# Side-chain replacements in a minibinder against a Leclercia DUF3828 protein

The binder covers a surface made of helical segments and long loops, where hydrophobic side chains lie among charged and polar ones. This surface belongs to a DUF3828 domain-containing protein from Leclercia, and the sequence used may be a single domain of it. All structures and binding outcomes here are computed predictions, with nothing measured in an assay.

Target sequence: MKKRLAISLALLPFFTWAQPAQSPQDFITLLYNDDGVNLEQLYSPAMRNILHENIRVTPHDKVPYLNFNPLCGCQDGEVKLQKVSGVSPDKRGRHETVLQVFYTLSDERERTLILKLVPDGMSWKIDDFVYPEMGSLKMKLQEVSASLVKQASRKSS

Starting binder, 70 residues: MKKKKDNSFSDPQKKNPKLAKEYKELRKLLEEKGGLSEEEEYAILKAFLFGPDSKRRKKIFKKFLKLLKQ

At the start, the binder's second helix sets Tyr42, Lys46 and Leu49 against a target patch that includes Glu40, His52, Ile55, Arg56, Pro64 and Asn67. Its first helix meets the target loop from His60 to Asn67, and its N-terminal loop reaches target Phe68, Gln75 and Met134, among others. Each trial is compared with the reference, the best design so far, and every replacement is in the binder.

## Trial 1: F50M and P52I

With F50M and P52I, the complex seems just as tightly bound in the prediction. Binder Phe50, in the second helix, only grazes target Leu39, whereas the flexible methionine packs against Pro70. In the following loop, isoleucine trades proline's faint contact with target Gln75 for faint ones with Asp35 and Asn69. The added packing brings no evident benefit, and the starting design remains the reference.

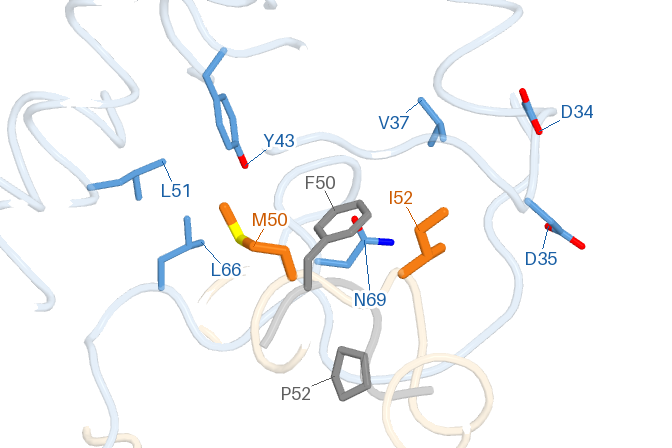
F50M and P52I near target Asp35, Leu66 and Asn69, with old side chains in gray, new ones in orange and target residues in blue. Only one of the repeated predictions is pictured each time, with dashes for its possible hydrogen bonds; the description keeps to bonds found in a majority of the models.

## Trial 2: K46N

The model says K46N strengthens the interface with the target. Binder Lys46, in the second helix, packs against target Glu40, His52 and Ile55, with a salt bridge to Glu40 and a hydrogen bond to His52. Asparagine keeps only a hydrogen bond to Glu40. Elsewhere, binder Pro12 gains packing on target Asn67, and binder Phe9 loses its backbone hydrogen bond to Tyr65. The contacts alone do not explain the gain, though a short, neutral side chain may fit here more easily. K46N enters the reference.

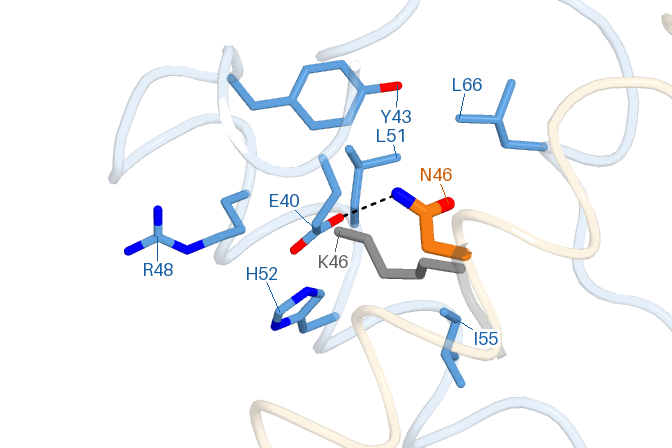
K46N beside target Glu40, His52 and Ile55.

## Trial 3: K15Q and L45F

When K15Q and L45F are introduced, the predicted complex is weaker. Binder Lys15, in the N-terminal loop, has no stable contact, and glutamine merely brushes target Gln75. In the second helix, phenylalanine touches target Ile55 as lightly as Leu45 does, so the larger ring adds no useful packing. The cause of the decline is unclear, and neither replacement is kept.

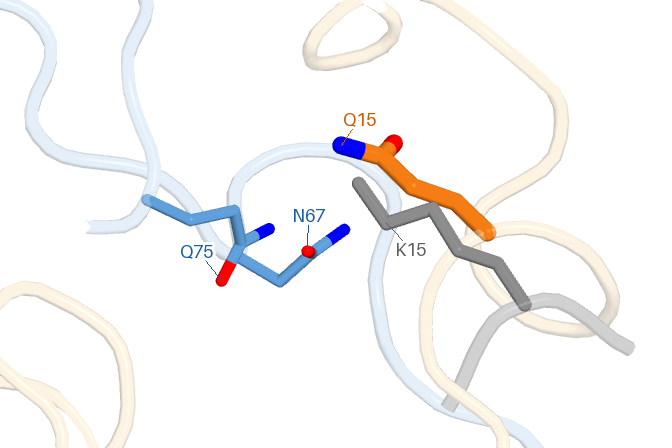
K15Q with target Asn67 and Gln75.

## Trial 4: Q13L and R56K

The modelled interaction between the target and the Q13L, R56K variant suffers. Binder Gln13, in the N-terminal loop, packs on target Lys62 and Val63 and hydrogen-bonds to the Val63 backbone. Leucine, lacking a polar group, retains only the Val63 packing. In the third helix, Lys56 turns the arginine's slight contact with target Asp35 into packing, a salt bridge and a hydrogen bond. However, binder Ser8 and Phe9 also lose contacts, and the losses along this loop may outweigh that gain. The reference stands.

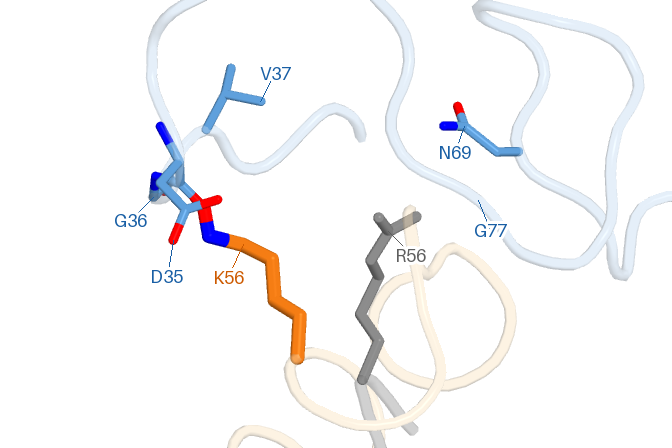
R56K near target Asp35, Gly36 and Val37.

## Trial 5: F9I and F50T

If we introduce F9I and F50T, we see tighter predicted binding. In the current reference, binder Phe9 packs on target Tyr65, Phe68, Gly73, Tyr131 and Met134, while isoleucine finds no lasting partner. Binder Phe50 now lies against target Gly36, Leu39, Asn69 and Pro70, with a backbone hydrogen bond to Asn69. The smaller threonine packs on Leu66 and Pro70.

Binder Ser8 and Gln13 lose hydrogen bonds, while Asn16 gains one to target Gln75 and the Ser54 backbone gains one to Asp76. Shedding the aromatic rings may let the binder settle better against that target loop, but the credit cannot be divided. Both replacements are carried forward.

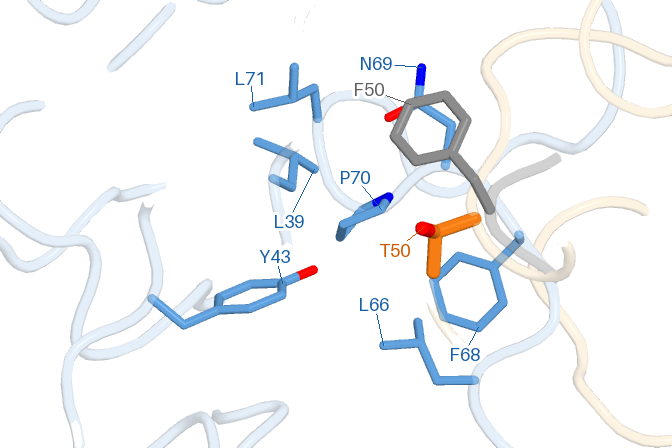
F50T among target Leu66, Asn69 and Pro70.

## Trial 6: K2E and I9M

With K2E and I9M, the modelled complex seems about as tightly bound as before. Binder position 2 makes no consistent contact with either charge. Met9 reaches target Met134, which Ile9 does not, but this hydrophobic contact from the N-terminal loop appears to count for little. The reference is unchanged.

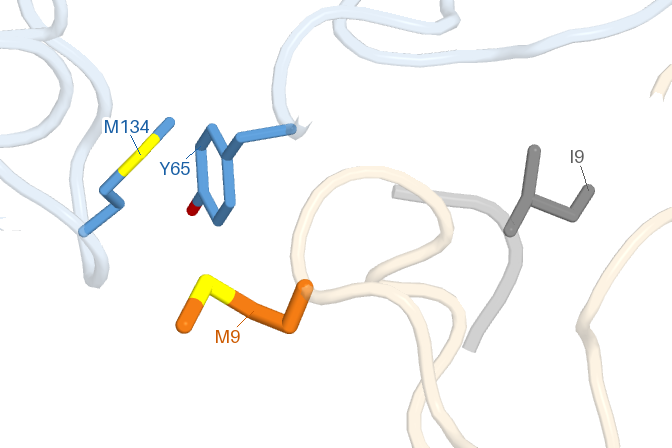
I9M near target Tyr65 and Met134, with the old binder laid onto the new pose.

## Trial 7: K2E and L49Y

The model says K2E with L49Y greatly weakens the interface. Binder Leu49, in the second helix, packs on target Pro64 and Asn67 and forms a backbone-to-backbone hydrogen bond with Phe68. Tyrosine packs on Leu66 and Asn67 but loses both Pro64 and the hydrogen bond, and binder Thr50 comes off target Pro70. Glu2 again touches nothing steadily and was tolerated in trial 6, so L49Y is the likelier cause. Its ring may be too bulky to let the backbones meet. Both replacements are dropped.

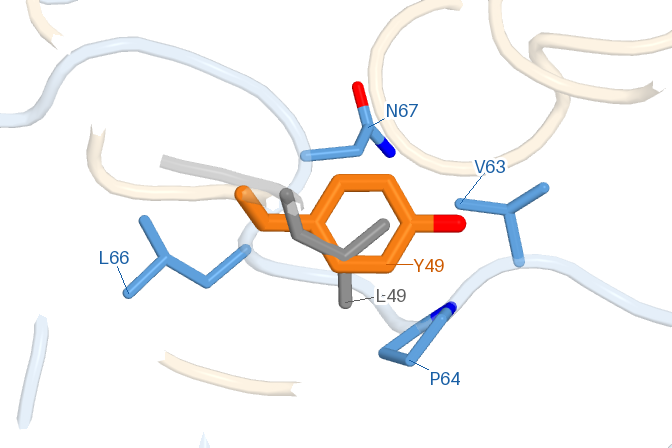
L49Y against target Pro64, Leu66 and Asn67.

## Trial 8: D53N

When D53N is introduced, the predicted complex is essentially no different. Binder Asp53, in the loop before the third helix, packs on target Asp76, and asparagine only skims it. Removing a negative charge beside another might be expected to help, yet no advantage emerges, even with a new salt bridge from binder Glu39 to target Arg48. Asp53 stays.

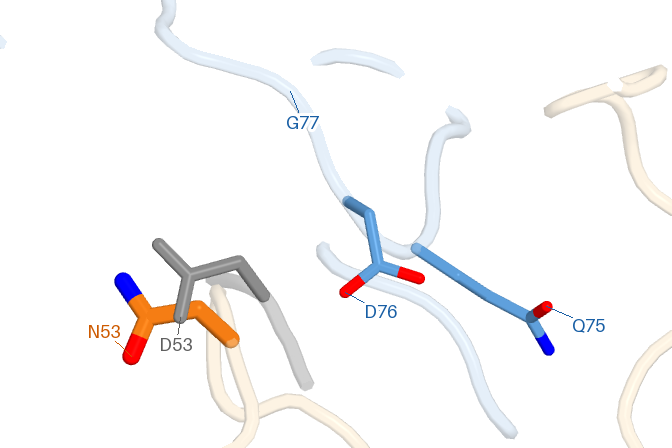
D53N beside target Gln75, Asp76 and Gly77.

## Trial 9: Y42L and P52K

The predicted interaction between the target and the Y42L, P52K variant benefits. In the second helix, Leu42 packs on target His52, Ile55 and Arg56 just as tyrosine does, so the ring seems dispensable. Binder Pro52 has only glancing contacts, whereas lysine forms a salt bridge with target Asp35 and a backbone-to-backbone hydrogen bond with Asp76. Lysine offers both a positive charge for this acidic patch and the backbone NH that proline lacks. Binder Glu38 also gains a salt bridge to target Arg56. These polar links plausibly explain the gain, although neither replacement is tested alone. Both join the reference.

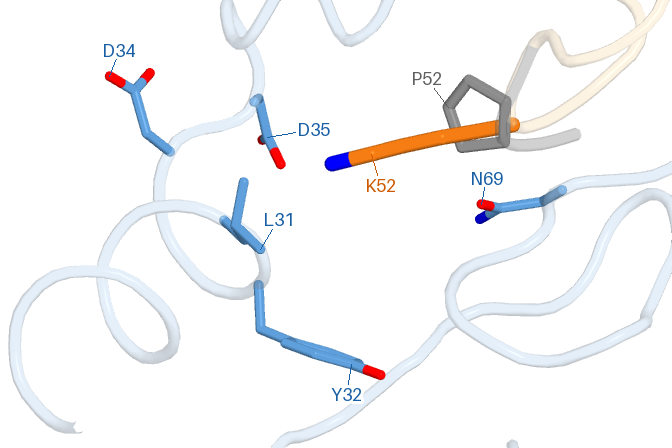
P52K near target Tyr32, Asp34 and Asp35.

## Trial 10: G51S and R57Y

If we introduce G51S and R57Y, the prediction shows looser binding. At binder loop position 51, serine and glycine alike make only slight contact with target Asn69. Binder Arg57, in the third helix, forms a salt bridge with target Asp76, which the uncharged tyrosine gives up for a light touch on Asn38. The pose shifts, and binder Lys52 picks up contacts with target Tyr32 and Val37. The missing salt bridge is a likely cause, though losing glycine's flexibility could also matter. Neither replacement is retained.

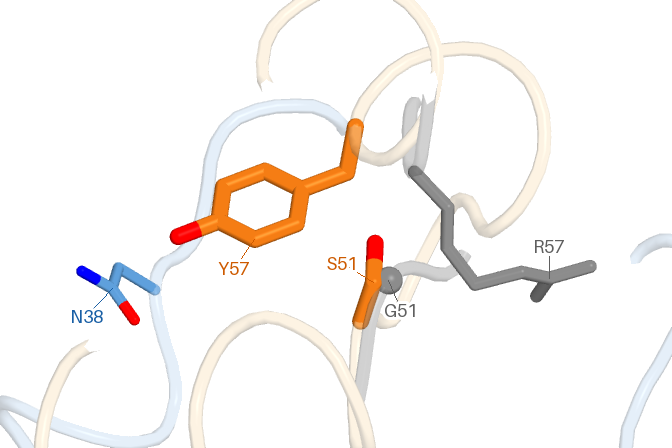
R57Y and G51S with target Asn38, the old binder laid onto the new pose.

## Trial 11: D6R

With D6R, the complex seems just as tightly bound in the model. Neither aspartate nor arginine at this N-terminal loop position holds a contact with the target, which may be why reversing the charge matters so little. The reference keeps Asp6.

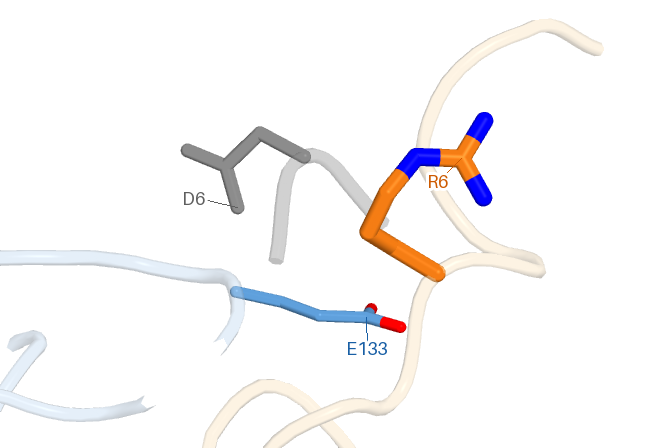
D6R and target Glu133, with the old binder laid onto the new pose.

## Trial 12: K5D and D6R

The model says K5D with D6R leaves the strength of the interface about the same. Binder position 5 has no regular partner before or after. This time Arg6 forms a salt bridge with target Asp76 and a backbone-to-backbone hydrogen bond with Gln75. Since these are absent in trial 11 and bring no gain here, they may reflect just one arrangement of a mobile loop. The pair is set aside.

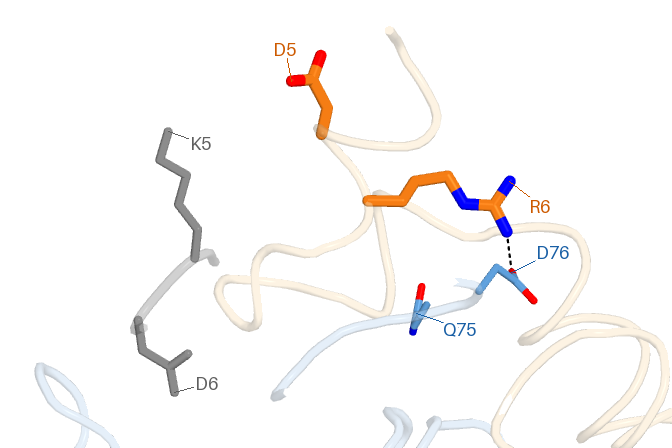
K5D and D6R near target Gln75 and Asp76, with the old binder laid onto the new pose.

## Trial 13: S8V

When S8V is introduced, the computed complex is about as tight as the reference. Binder Ser8 no longer has a stable contact, and valine only brushes target Gly73, Cys74, Leu105 and Arg111. Binder Asp6 gains packing on target Leu105, while Asn16 loses its packing on Gln75. The new hydrophobic side chain appears too lightly engaged to help, and Ser8 stays.

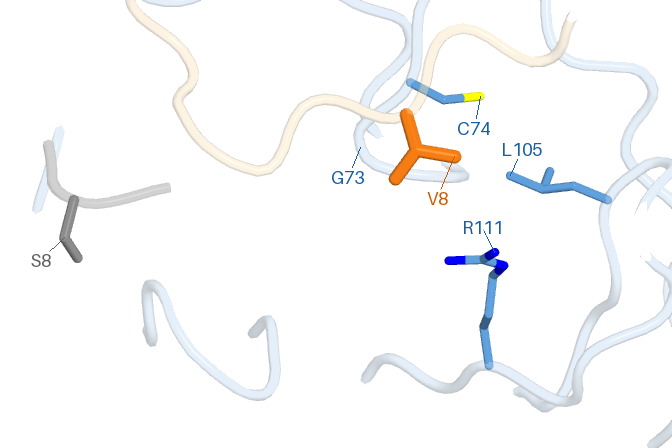
S8V near target Gly73, Cys74, Leu105 and Arg111, with the old binder laid onto the new pose.

## Trial 14: D53N

The predicted interaction between the target and the D53N variant, now built on the reference from trial 9, is largely unaffected. Binder Asp53 grazes target Asp76, and asparagine grazes Gln75 as well. Binder Lys52 gains a hydrogen bond to the backbone of target Leu31, while binder Arg56 loses one to that of Asp35. As in trial 8, the charge here seems unimportant, and the reference holds.

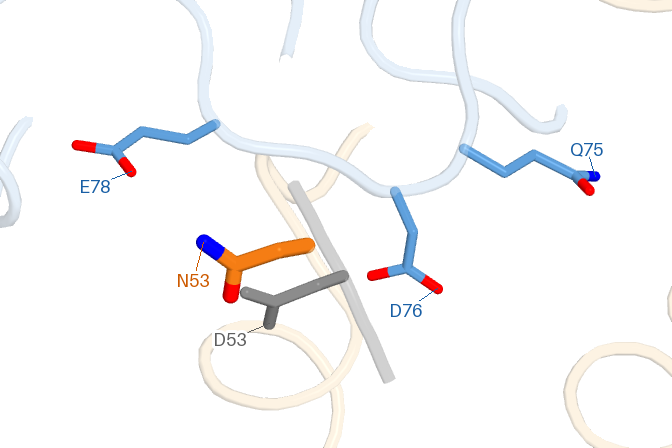
D53N beside target Gln75, Asp76 and Glu78.

## Trial 15: E31S and A43Q

If we introduce E31S and A43Q, we see looser modelled binding. Binder Glu31, in the first helix, hydrogen-bonds to target His60, which the shorter serine apparently cannot reach. In the second helix, Gln43 packs on target Glu40 as alanine already does. Binder Glu39 gains a hydrogen bond to target His52, and binder Asn16 loses packing on Gln75. The lost His60 bond may be responsible, but crowding by glutamine cannot be excluded. Both replacements are discarded.

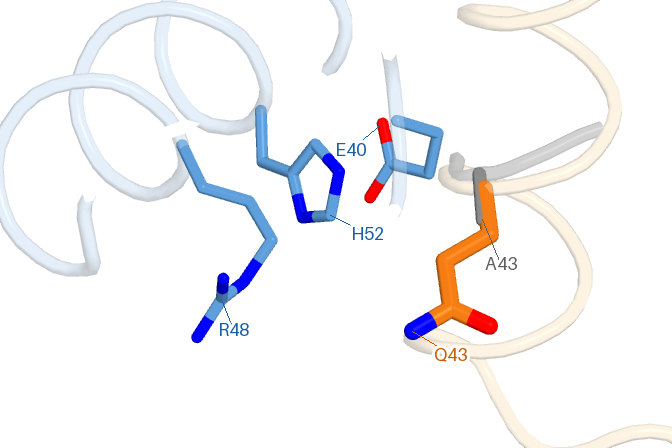
A43Q near target Glu40, Arg48 and His52.

## Trial 16: N16Q

With N16Q, the predicted complex seems much more loosely bound. Binder Asn16, just before the first helix, packs on target Gln75 and hydrogen-bonds to it. Glutamine carries the same amide one methylene farther out and hardly touches Gln75. The pose shifts, and despite some new packing, binder Arg27 loses its hydrogen bond to target His60, while binder Glu38 and Leu42 lose their salt bridge and packing, respectively, with target Arg56. The exact reach of the amide seems to help position the whole binder. Asn16 stays.

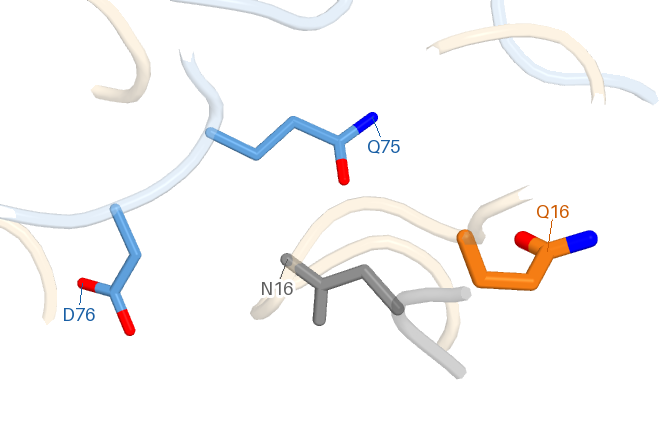
N16Q beside target Gln75 and Asp76.

## Trial 17: L42P and L49D

The model says L42P with L49D severely weakens the interface. In the reference, binder Leu42 packs on target His52, Ile55 and Arg56, and Leu49 packs on Ile55, Pro64 and Asn67 while its backbone bonds to Phe68. The variant cannot be placed on the target with confidence, so its contacts are unknown. Proline probably disrupts the second helix, and aspartate would put a charge against a largely hydrophobic patch. Either could suffice, and neither is kept.

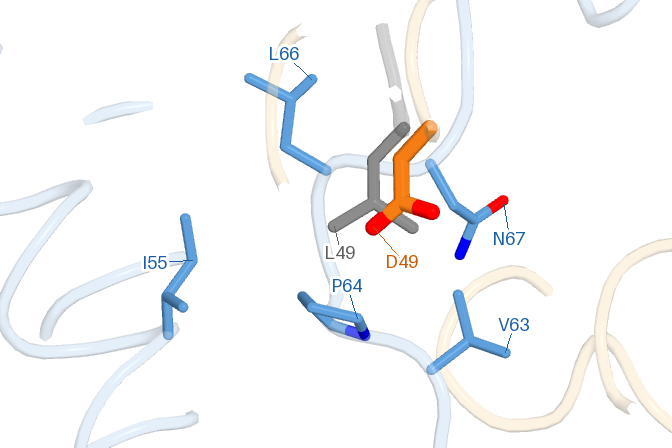
L49D with target Ile55, Pro64 and Asn67.

## The final design

The best design is the reference from trial 9, carrying F9I, Y42L, K46N, F50T and P52K. It is predicted to bind far better than the start, with a confidently modelled interface.

Final binder: MKKKKDNSISDPQKKNPKLAKEYKELRKLLEEKGGLSEEEELAILNAFLTGKDSKRRKKIFKKFLKLLKQ

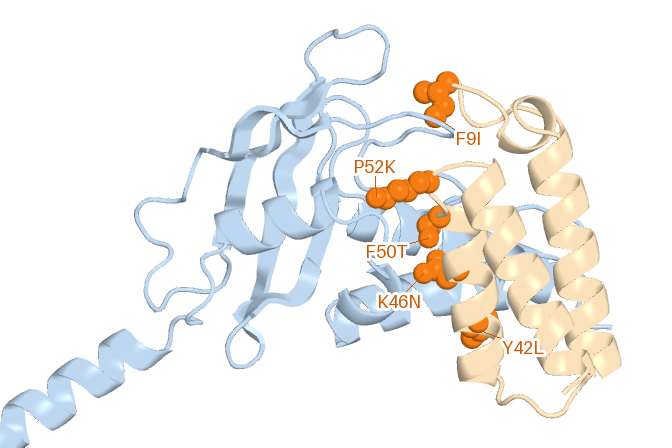
The whole final complex, with the target in pale blue, the binder in pale orange and side chains that differ from the start as orange spheres.

## What this target wants from a binder

The predictions favor an intact second helix with moderately sized side chains. Binder Leu42, Leu45 and Leu49 share target Ile55, and Leu49 also packs on Pro64 and bonds through its backbone to Phe68. Short polar residues suit the neighboring positions, with Asn46 bonding to target Glu40 and Thr50 resting on Leu66 and Pro70.

Around this core, they favor well-matched polar partners. Binder position 16 needs asparagine's short amide for target Gln75. Binder Lys52 and Arg57 supply positive charge to target Asp35 and Asp76, and binder Glu38 supplies negative charge to target Arg56. From the first helix, Arg27 and Glu31 hydrogen-bond to target His60, while Tyr23 and Lys24 cover Val63, Pro64 and Asp61.

The predictions argue most directly against lengthening Asn16. From paired replacements, they also caution against tyrosine or aspartate at binder position 49, proline at 42, and removing the charge at 57 or the reach at 31. Neutralizing Asp53 or adding contacts from the binder's first nine residues shows no predicted benefit.